A histidine on a β-strand lay at the centre of the site studied here, on a transposase IS200-like domain-containing protein from Cytophaga hutchinsonii. The binder was a 126-residue nanobody. Nothing was measured: all structures and binding effects came from computational prediction.

Target sequence: MIFLPGEFYHVYNRGNNKQLIFLENDNYIYFLQKMKKEIAAIADIAAYCLMPNHYHIILYVREDTDENKSKILSRKLGTLQSSYAQGMNKRYGTVDLYFNKK

Starting nanobody: DVQLVESGGGLVQAGGSLRLSCAASGFTFRDYAMYWGRQAPGKGREWVSGIFPYGGSTAYASSVKGRFTISRDNAKNTLYLQMNNLKPEDTALYYCVKDSGLPGGSGYYAVGFEYWGQGTQVTVSS

This is the structural model for those sequences.
């Protein structure tokens, strides 16, 4: 899918097998930091709702977004999830924090 | 056919309250996230608030958090926005917005906003 310039998008996912994404308050902060790092440079974050087992992000795709920036945004959304999951698994010594796949 | 009809706008003094309604038809209302958006004269569209299906999670733009409350009545297919402590900066045409659908197995590739109502005017005088 290509993100169209000047449009809003609802980005959603949850933990695999309904597992928790967030175990304690510092995890929410960690996710938000990664979200800002990966996304804010290329899209506007209008809102978010982080729940223990799923998240919602409302993005505004900037007017100057071309096809290349649209592909980068798509990749950055994937990187957000994978890097968060890797950090959580390393911090807690857990295996198997995975977001639902395509 | 999807239809979204907003009502409840009007002229109100700063500090006042209004309650907006959106009558929805043409889709299974309870299954979709619903939003309020607004557009002030000479400005771009702004996302104001959202309510998600199944459990009713809500989110707010920072400019309205604590003053506005979004709610839904799934039995009446109606979305609401309670606006309290209104400010002149809240003056805008307010739109009801239907999410275009849930992602088909990928939650981080977004669903676009495809259905915007005609809007209801809110004017807040100082």
């Amino acid at each position: 899918m290509i993100f169209l310039p000047g449009e809003f998008y609802h980005v959603y996912n949850r933990g695999n097998n309904k597992q928790l994404i967030f175990l304690e308050n510092d995890n929410y902060i960690y996710f938000l930091q990664k979200m800002k790092k990966e996304i804010a440079a290329i899209a506007d974050i209008a809102a978010y709702c982080l729940m223990p087992n799923h998240y919602h992000i409302i993005l505004y795709v900037r007017e100057d977004t071309d096809e290349n920036k649209s592909k980068i945004l798509s990749r950055k959304l994937g990187t957000l999830q994978s890097s968060y999951a890797q950090g959580m698994n390393k911090r807690y010594g857990t295996v198997d924090l995975y977001f639902n796949k395509k | 056919d999807v239809q979204l009809v907003e009502s409840g706008g009007g002229l109100v003094q700063a500090g006042g309250s209004l309650r907006l309604s959106c009558a929805a038809s043409g889709f299974t209302f309870r299954d979709y996230a619903m939003y309020w958006g607004r557009q002030a004269p000479g400005k771009g569209r702004e996302w104001v608030s959202g309510i998600f299906p199944y459990g009713g999670s809500t989110a707010y733009a920072s400019s309205v958090k604590g003053r506005f409350t979004i709610s839904r009545d799934n039995a009446k297919n109606t979305l609401y926005l309670q606006m309290n402590n209104l400010k002149p900066e809240d003056t805008a045409l307010y739109y009801c917005v239907k999410d275009s659908g849930l992602p088909g197995g990928s939650g981080y590739y977004a669903v676009g906003f495809e259905y915007w109502g005609q809007g209801t005017q809110v004017t807040v005088s100082s």

Residues were numbered sequentially along each chain, not by an antibody scheme. Initially, nanobody Tyr35 and Asp99 hydrogen-bonded to that histidine, target His10, and Phe52 packed against it. Nanobody Trp47, Phe113 and Trp116 rested on target Phe8, while Arg45 formed a salt bridge with target Glu7. Each variant was a mutated nanobody, compared with its parent, the best design up to that point.

The CDR3 pair p.Gly112Asp + p.Phe113Tyr was predicted to reduce affinity sharply. Gly112 had grazed target Phe8 and Tyr9; aspartate made no stable contact, while Tyr113 still packed on Phe8. The backbone hydrogen bond of binder Val111 moved from target His10 to Phe8, suggesting that the loop had slipped along the strand.

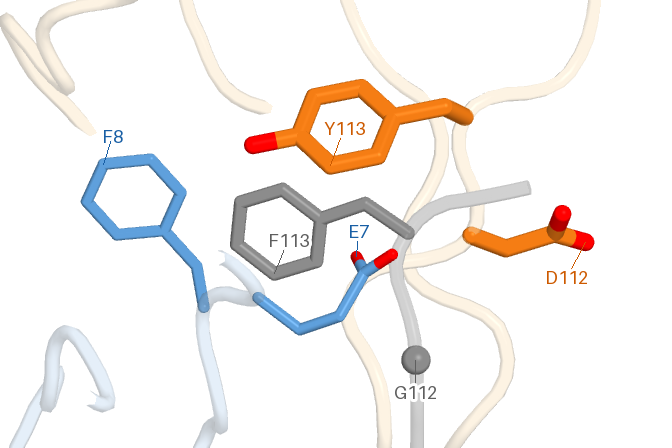
p.Gly112Asp + p.Phe113Tyr near target Glu7 and Phe8, with the old binder overlaid on the new pose (old side chains gray, new orange, target blue). Throughout, dashed lines are the polar contacts of just the one model drawn; the description keeps to bonds found in a majority of the models.

The model estimated that p.Phe113Ile left binding about the same. Isoleucine kept the packing on target Phe8 and added a backbone hydrogen bond to it, so an aromatic ring appeared dispensable here. The parent was retained.

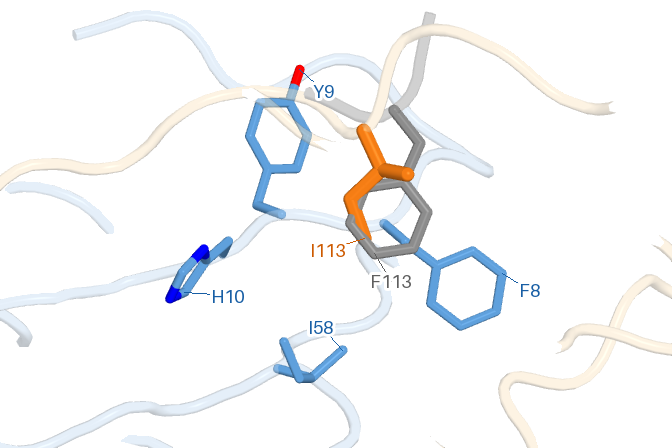
p.Phe113Ile with target Phe8, Tyr9, His10 and Ile58.

Swapping in p.Phe113Tyr alone gave a much weaker predicted binder. Unlike phenylalanine, tyrosine only brushed target Phe8 and Glu7, and binder Val111 again switched its backbone bond from His10 to Phe8. The added hydroxyl, perhaps ill-suited to this nonpolar patch, was enough to shift the modelled loop without Asp112.

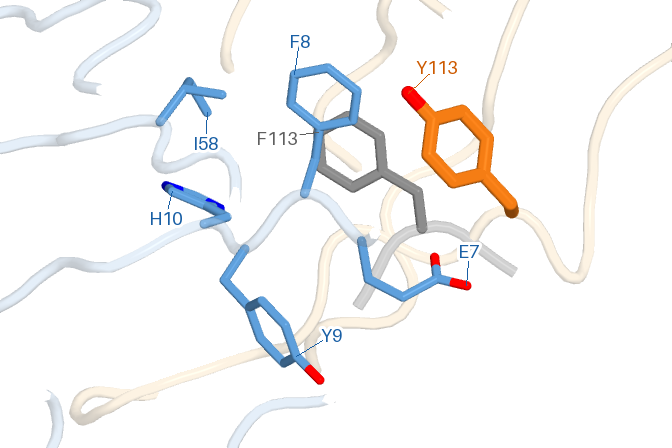
p.Phe113Tyr with target Glu7, Phe8, Tyr9, His10 and Ile58.

In CDR3, p.Tyr108Gln + p.Ala110Pro likely made the binder neither tighter nor looser in the model. Position 108 exchanged a backbone bond with target Tyr12 and packing on Leu77, Gln81 and Lys102 for packing on Phe3 and Val11. Position 110 moved from target Phe3 to Tyr9. Gains and losses elsewhere may have balanced, and the pair was not kept.

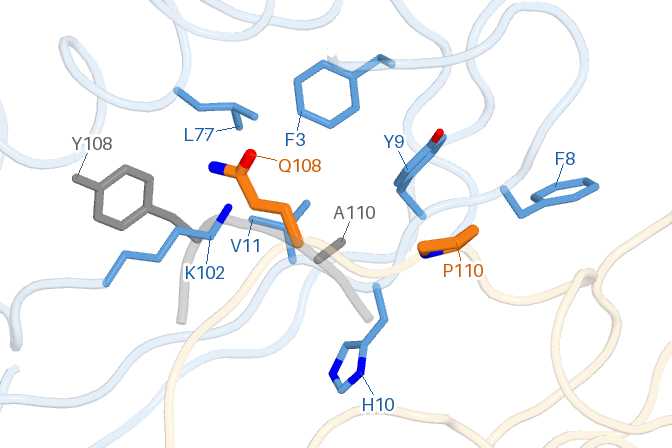
p.Tyr108Gln + p.Ala110Pro among target Phe3, Tyr9, Val11, Leu77 and Lys102, with the old binder overlaid on the new pose.

Per the model, binding after p.Phe113Leu moved upward. Phenylalanine had packed only on target Phe8, whereas leucine also reached Tyr9 and His10 and formed a backbone hydrogen bond with Phe8. Isoleucine had made that bond without benefit, so leucine's broader nonpolar fit was the likelier cause. This variant became the parent.

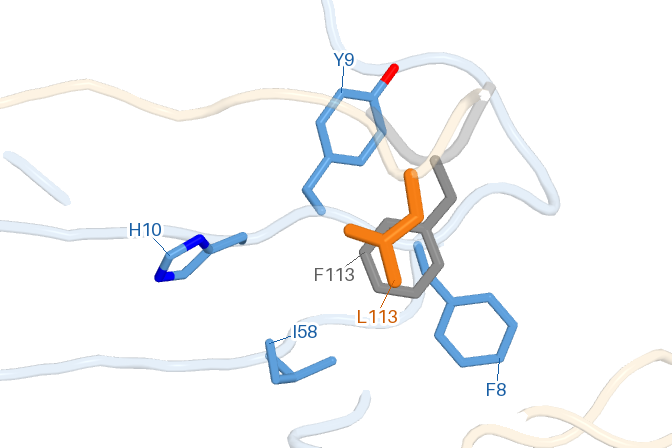
p.Phe113Leu with target Phe8, Tyr9, His10 and Ile58.

Relative to this new parent, p.Leu113Glu was predicted to lower affinity greatly. No reliable pose was obtained. Leucine's packing against target Phe8, Tyr9 and His10 was probably impossible to replace with a carboxylate, which is costly to remove from water.

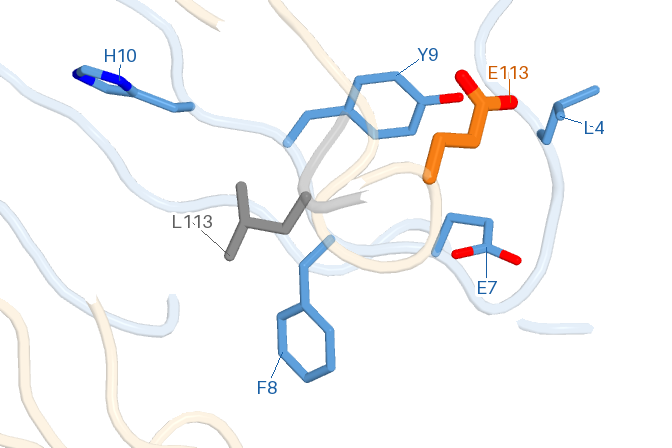
p.Leu113Glu overlaid on the parent's pose, near target Leu4, Glu7, Phe8, Tyr9 and His10.

The model estimated that p.Phe52Ser, in CDR2, diminished binding severely. Phenylalanine had packed on target His10 and His56, and the variant could not be placed with confidence. Small, polar serine presumably lacked the nonpolar surface to cover those rings.

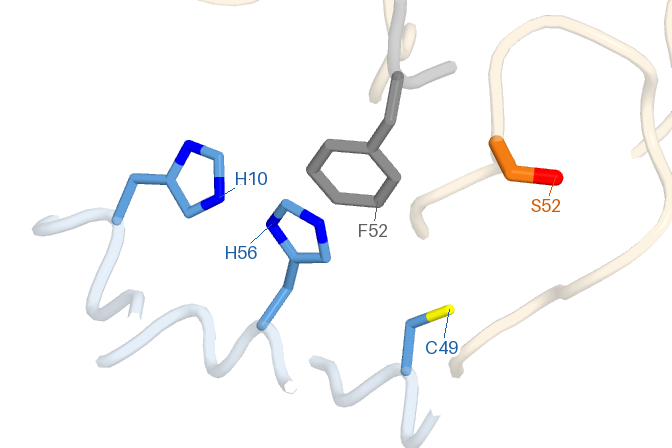
p.Phe52Ser with target His10, Cys49 and His56.

Introducing p.Asp99Ile into CDR3 produced a far weaker predicted binder. Aspartate had both touched and hydrogen-bonded to target His10. Isoleucine's side chain cannot form such a bond, which may explain why the modelled pose became uncertain.

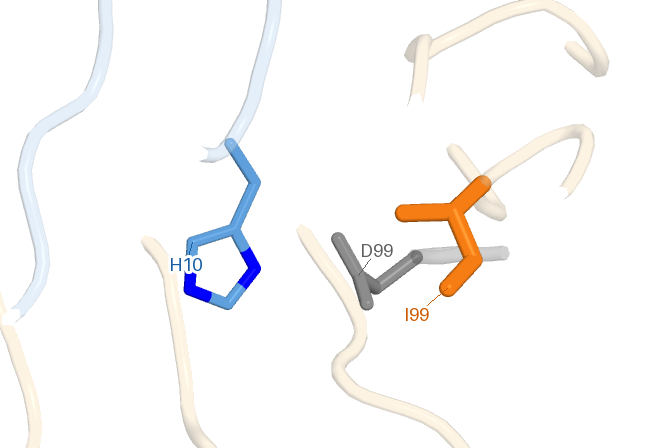
p.Asp99Ile beside target His10.

The CDR3 mutation p.Val111Gly likely made the binder tighter, according to the model. Glycine preserved valine's backbone hydrogen bond with target His10, and binder Tyr109 gained packing on that histidine. Removing the branched side chain may have let the loop settle against the strand. The mutation was carried forward alongside Leu113.

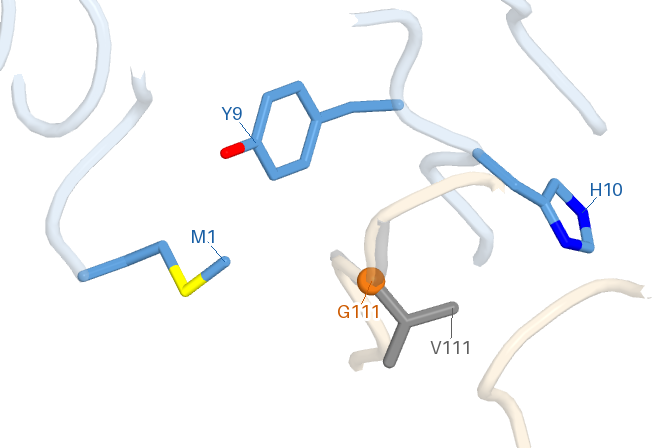
p.Val111Gly with target Met1, Tyr9 and His10.

Predicted binding after p.Asp99Glu moved downward. Glutamate retained the hydrogen bond and packing with target His10, but contacts farther along CDR3 changed: binder Tyr108 lost its hold on target Asn13 and Lys102, while Gly107 gained backbone bonds to Asn13 and Gln81. The longer side chain may have displaced the loop, suggesting that reach mattered as well as chemistry.

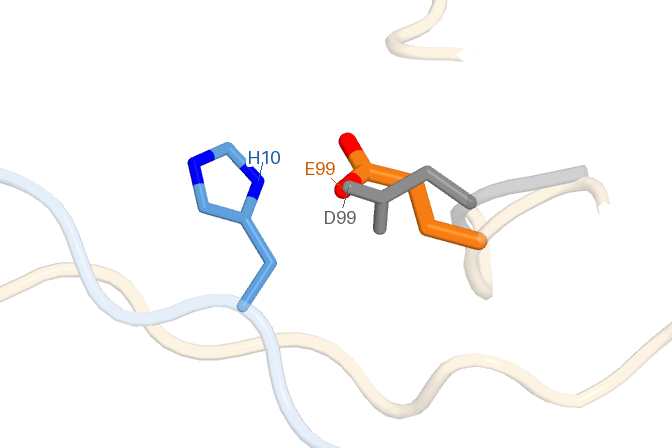
p.Asp99Glu beside target His10.

Compared with the parent, p.Tyr108Lys was predicted to reduce affinity substantially. By this stage, tyrosine packed on target Val11, Asn13 and Lys102, with its backbone bonded to Asn13. Lysine yielded no dependable pose, possibly because it replaced a broad packing surface with a positive charge near target Lys102.

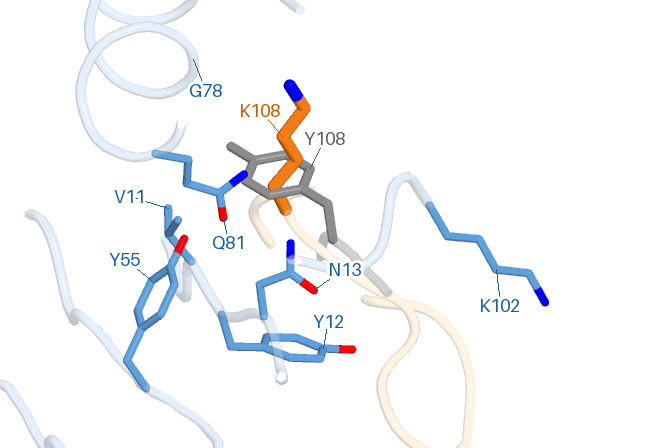
p.Tyr108Lys among target Val11, Tyr12, Asn13, Gln81 and Lys102.

The model estimated that p.Gly107Ile + p.Tyr108Asp greatly diminished binding. Gly107 had only skimmed target Tyr12, Asn13, Arg14 and Asn100, so the pair added bulk there while removing the neighbouring tyrosine ring. The pose was unresolved, and this variant could not separate the two effects.

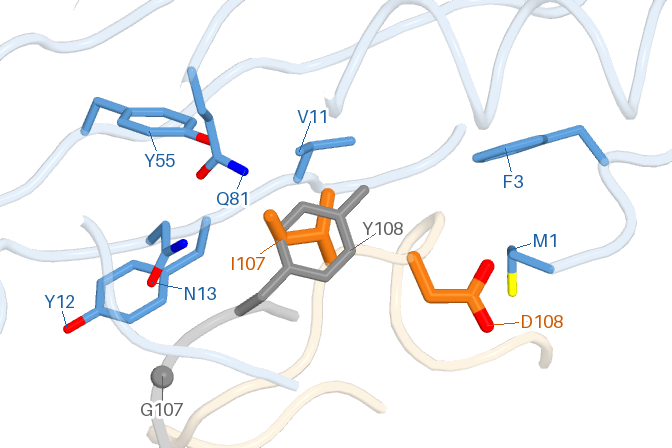
p.Gly107Ile + p.Tyr108Asp overlaid on the parent's pose, near target Val11, Tyr12, Asn13 and Gln81.

With p.Tyr108Asp alone, the binder ended up much weaker in the prediction. Aspartate made only glancing contact with tyrosine's former partners, and binder Tyr109 and Leu113 lost their packing on target His10. Both charges had now fared badly, whereas neutral glutamine had been tolerated with Pro110 in an earlier parent. The position therefore seemed to need an uncharged side chain able to pack.

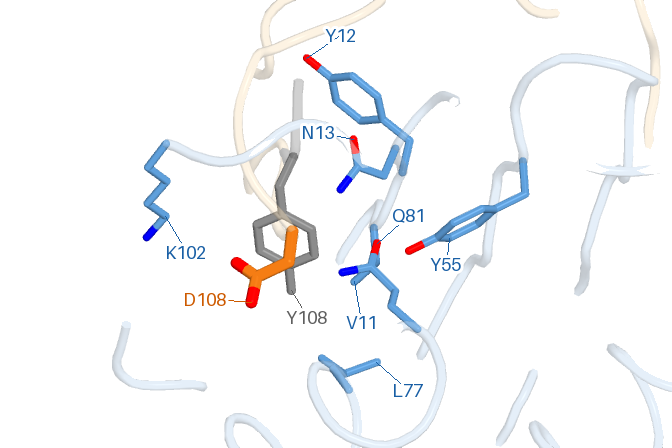
p.Tyr108Asp among target Val11, Tyr12, Asn13, Gln81 and Lys102.

In the model, p.Phe52His likely made the binder far looser. Histidine kept a ring where phenylalanine had met target His10 and His56, yet no trustworthy pose emerged. Together with the serine result, this suggested a need for a large hydrophobic face that a smaller, polar ring could not supply.

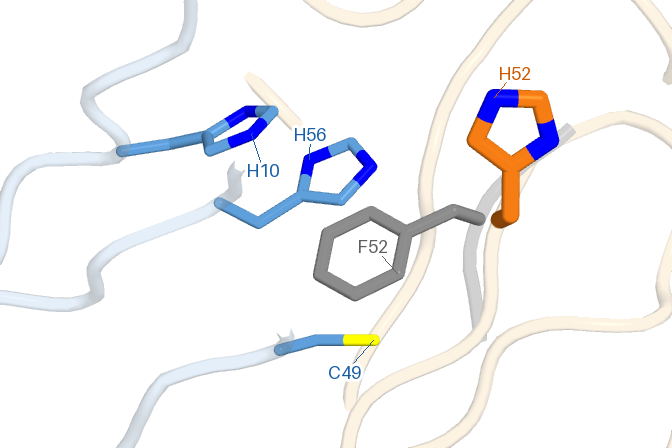
p.Phe52His overlaid on the parent's pose, near target His10, Cys49 and His56.

Per the model, binding after p.Gly55Asp + p.Pro103Leu rose. Neither original residue had made steady contact with the target. Asp55 in CDR2 now hydrogen-bonded to target His54, and Leu103 in CDR3 packed on target His10 and Tyr12. Either the polar bond or the added nonpolar cover could have contributed, since neither mutation was tested alone. Both entered the parent.

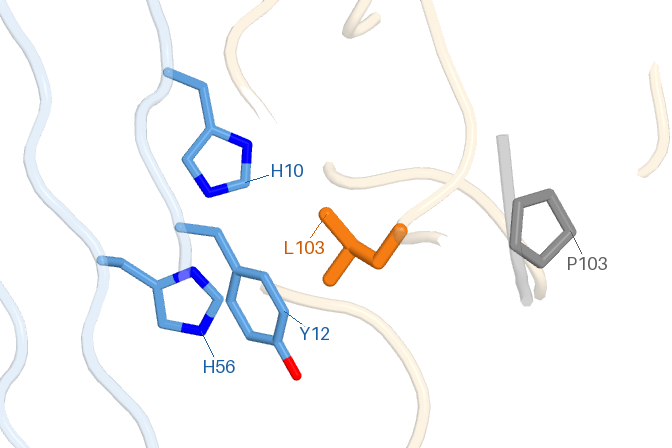
p.Pro103Leu with target His10, Tyr12 and His56, with the old binder overlaid on the new pose.

The CDR3 mutation p.Gly105Glu was predicted to leave affinity essentially unchanged. Glycine's backbone had hydrogen-bonded to target Arg14, whereas glutamate merely grazed it and formed no salt bridge despite the opposite charge. The contacts did not explain why losing the bond cost so little. The parent was retained.

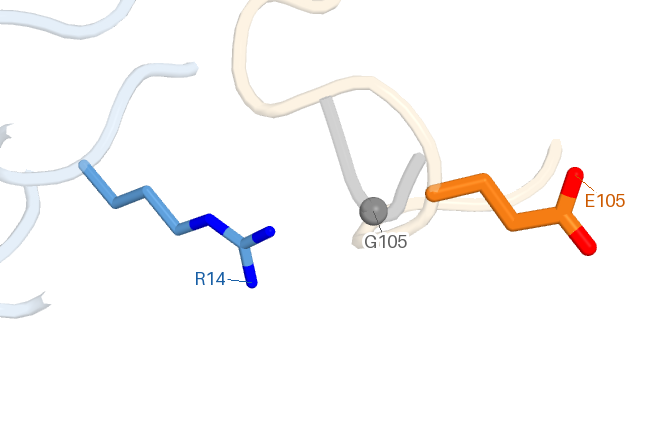
p.Gly105Glu beside target Arg14.

The best design overall carried p.Gly55Asp + p.Pro103Leu + p.Val111Gly + p.Leu113's founding change, p.Phe113Leu. Its interface was modelled with confidence, and it was predicted to bind far better than the starting nanobody.

Final nanobody: DVQLVESGGGLVQAGGSLRLSCAASGFTFRDYAMYWGRQAPGKGREWVSGIFPYDGSTAYASSVKGRFTISRDNAKNTLYLQMNNLKPEDTALYYCVKDSGLLGGSGYYAGGLEYWGQGTQVTVSS

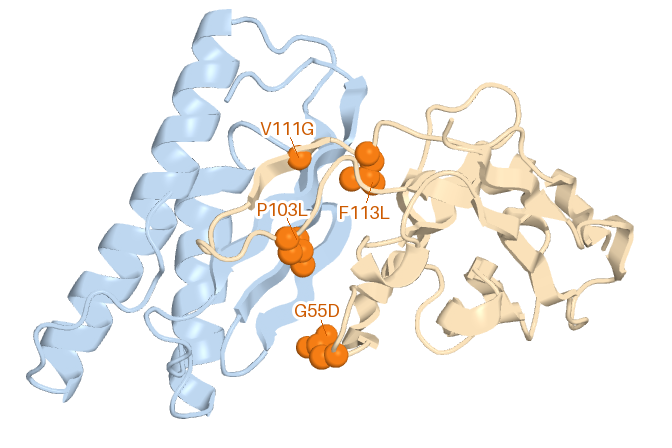
The final complex, with the target in pale blue, the binder in pale orange and side chains differing from the start as orange spheres.

Overall, the predictions favored a binder that surrounded target His10 and paired its CDR3 backbone with target Phe8, His10 and Tyr12, through binder Leu113, Gly111 and Tyr109. They favored a short hydrogen-bonding aspartate at binder position 99, a hydrophobic phenylalanine at 52, glycine at 111, leucine at 113 and an uncharged packing residue such as tyrosine at 108. Asp55 and Leu103, reaching target His54 and Tyr12, were favored as a pair. Binder Tyr35, Arg45, Trp47 and Trp116 also carried the modelled interface but were never varied. The changes to avoid were charge at 108, tyrosine or glutamate at 113, smaller polar residues at 52, and a longer or nonpolar replacement at 99.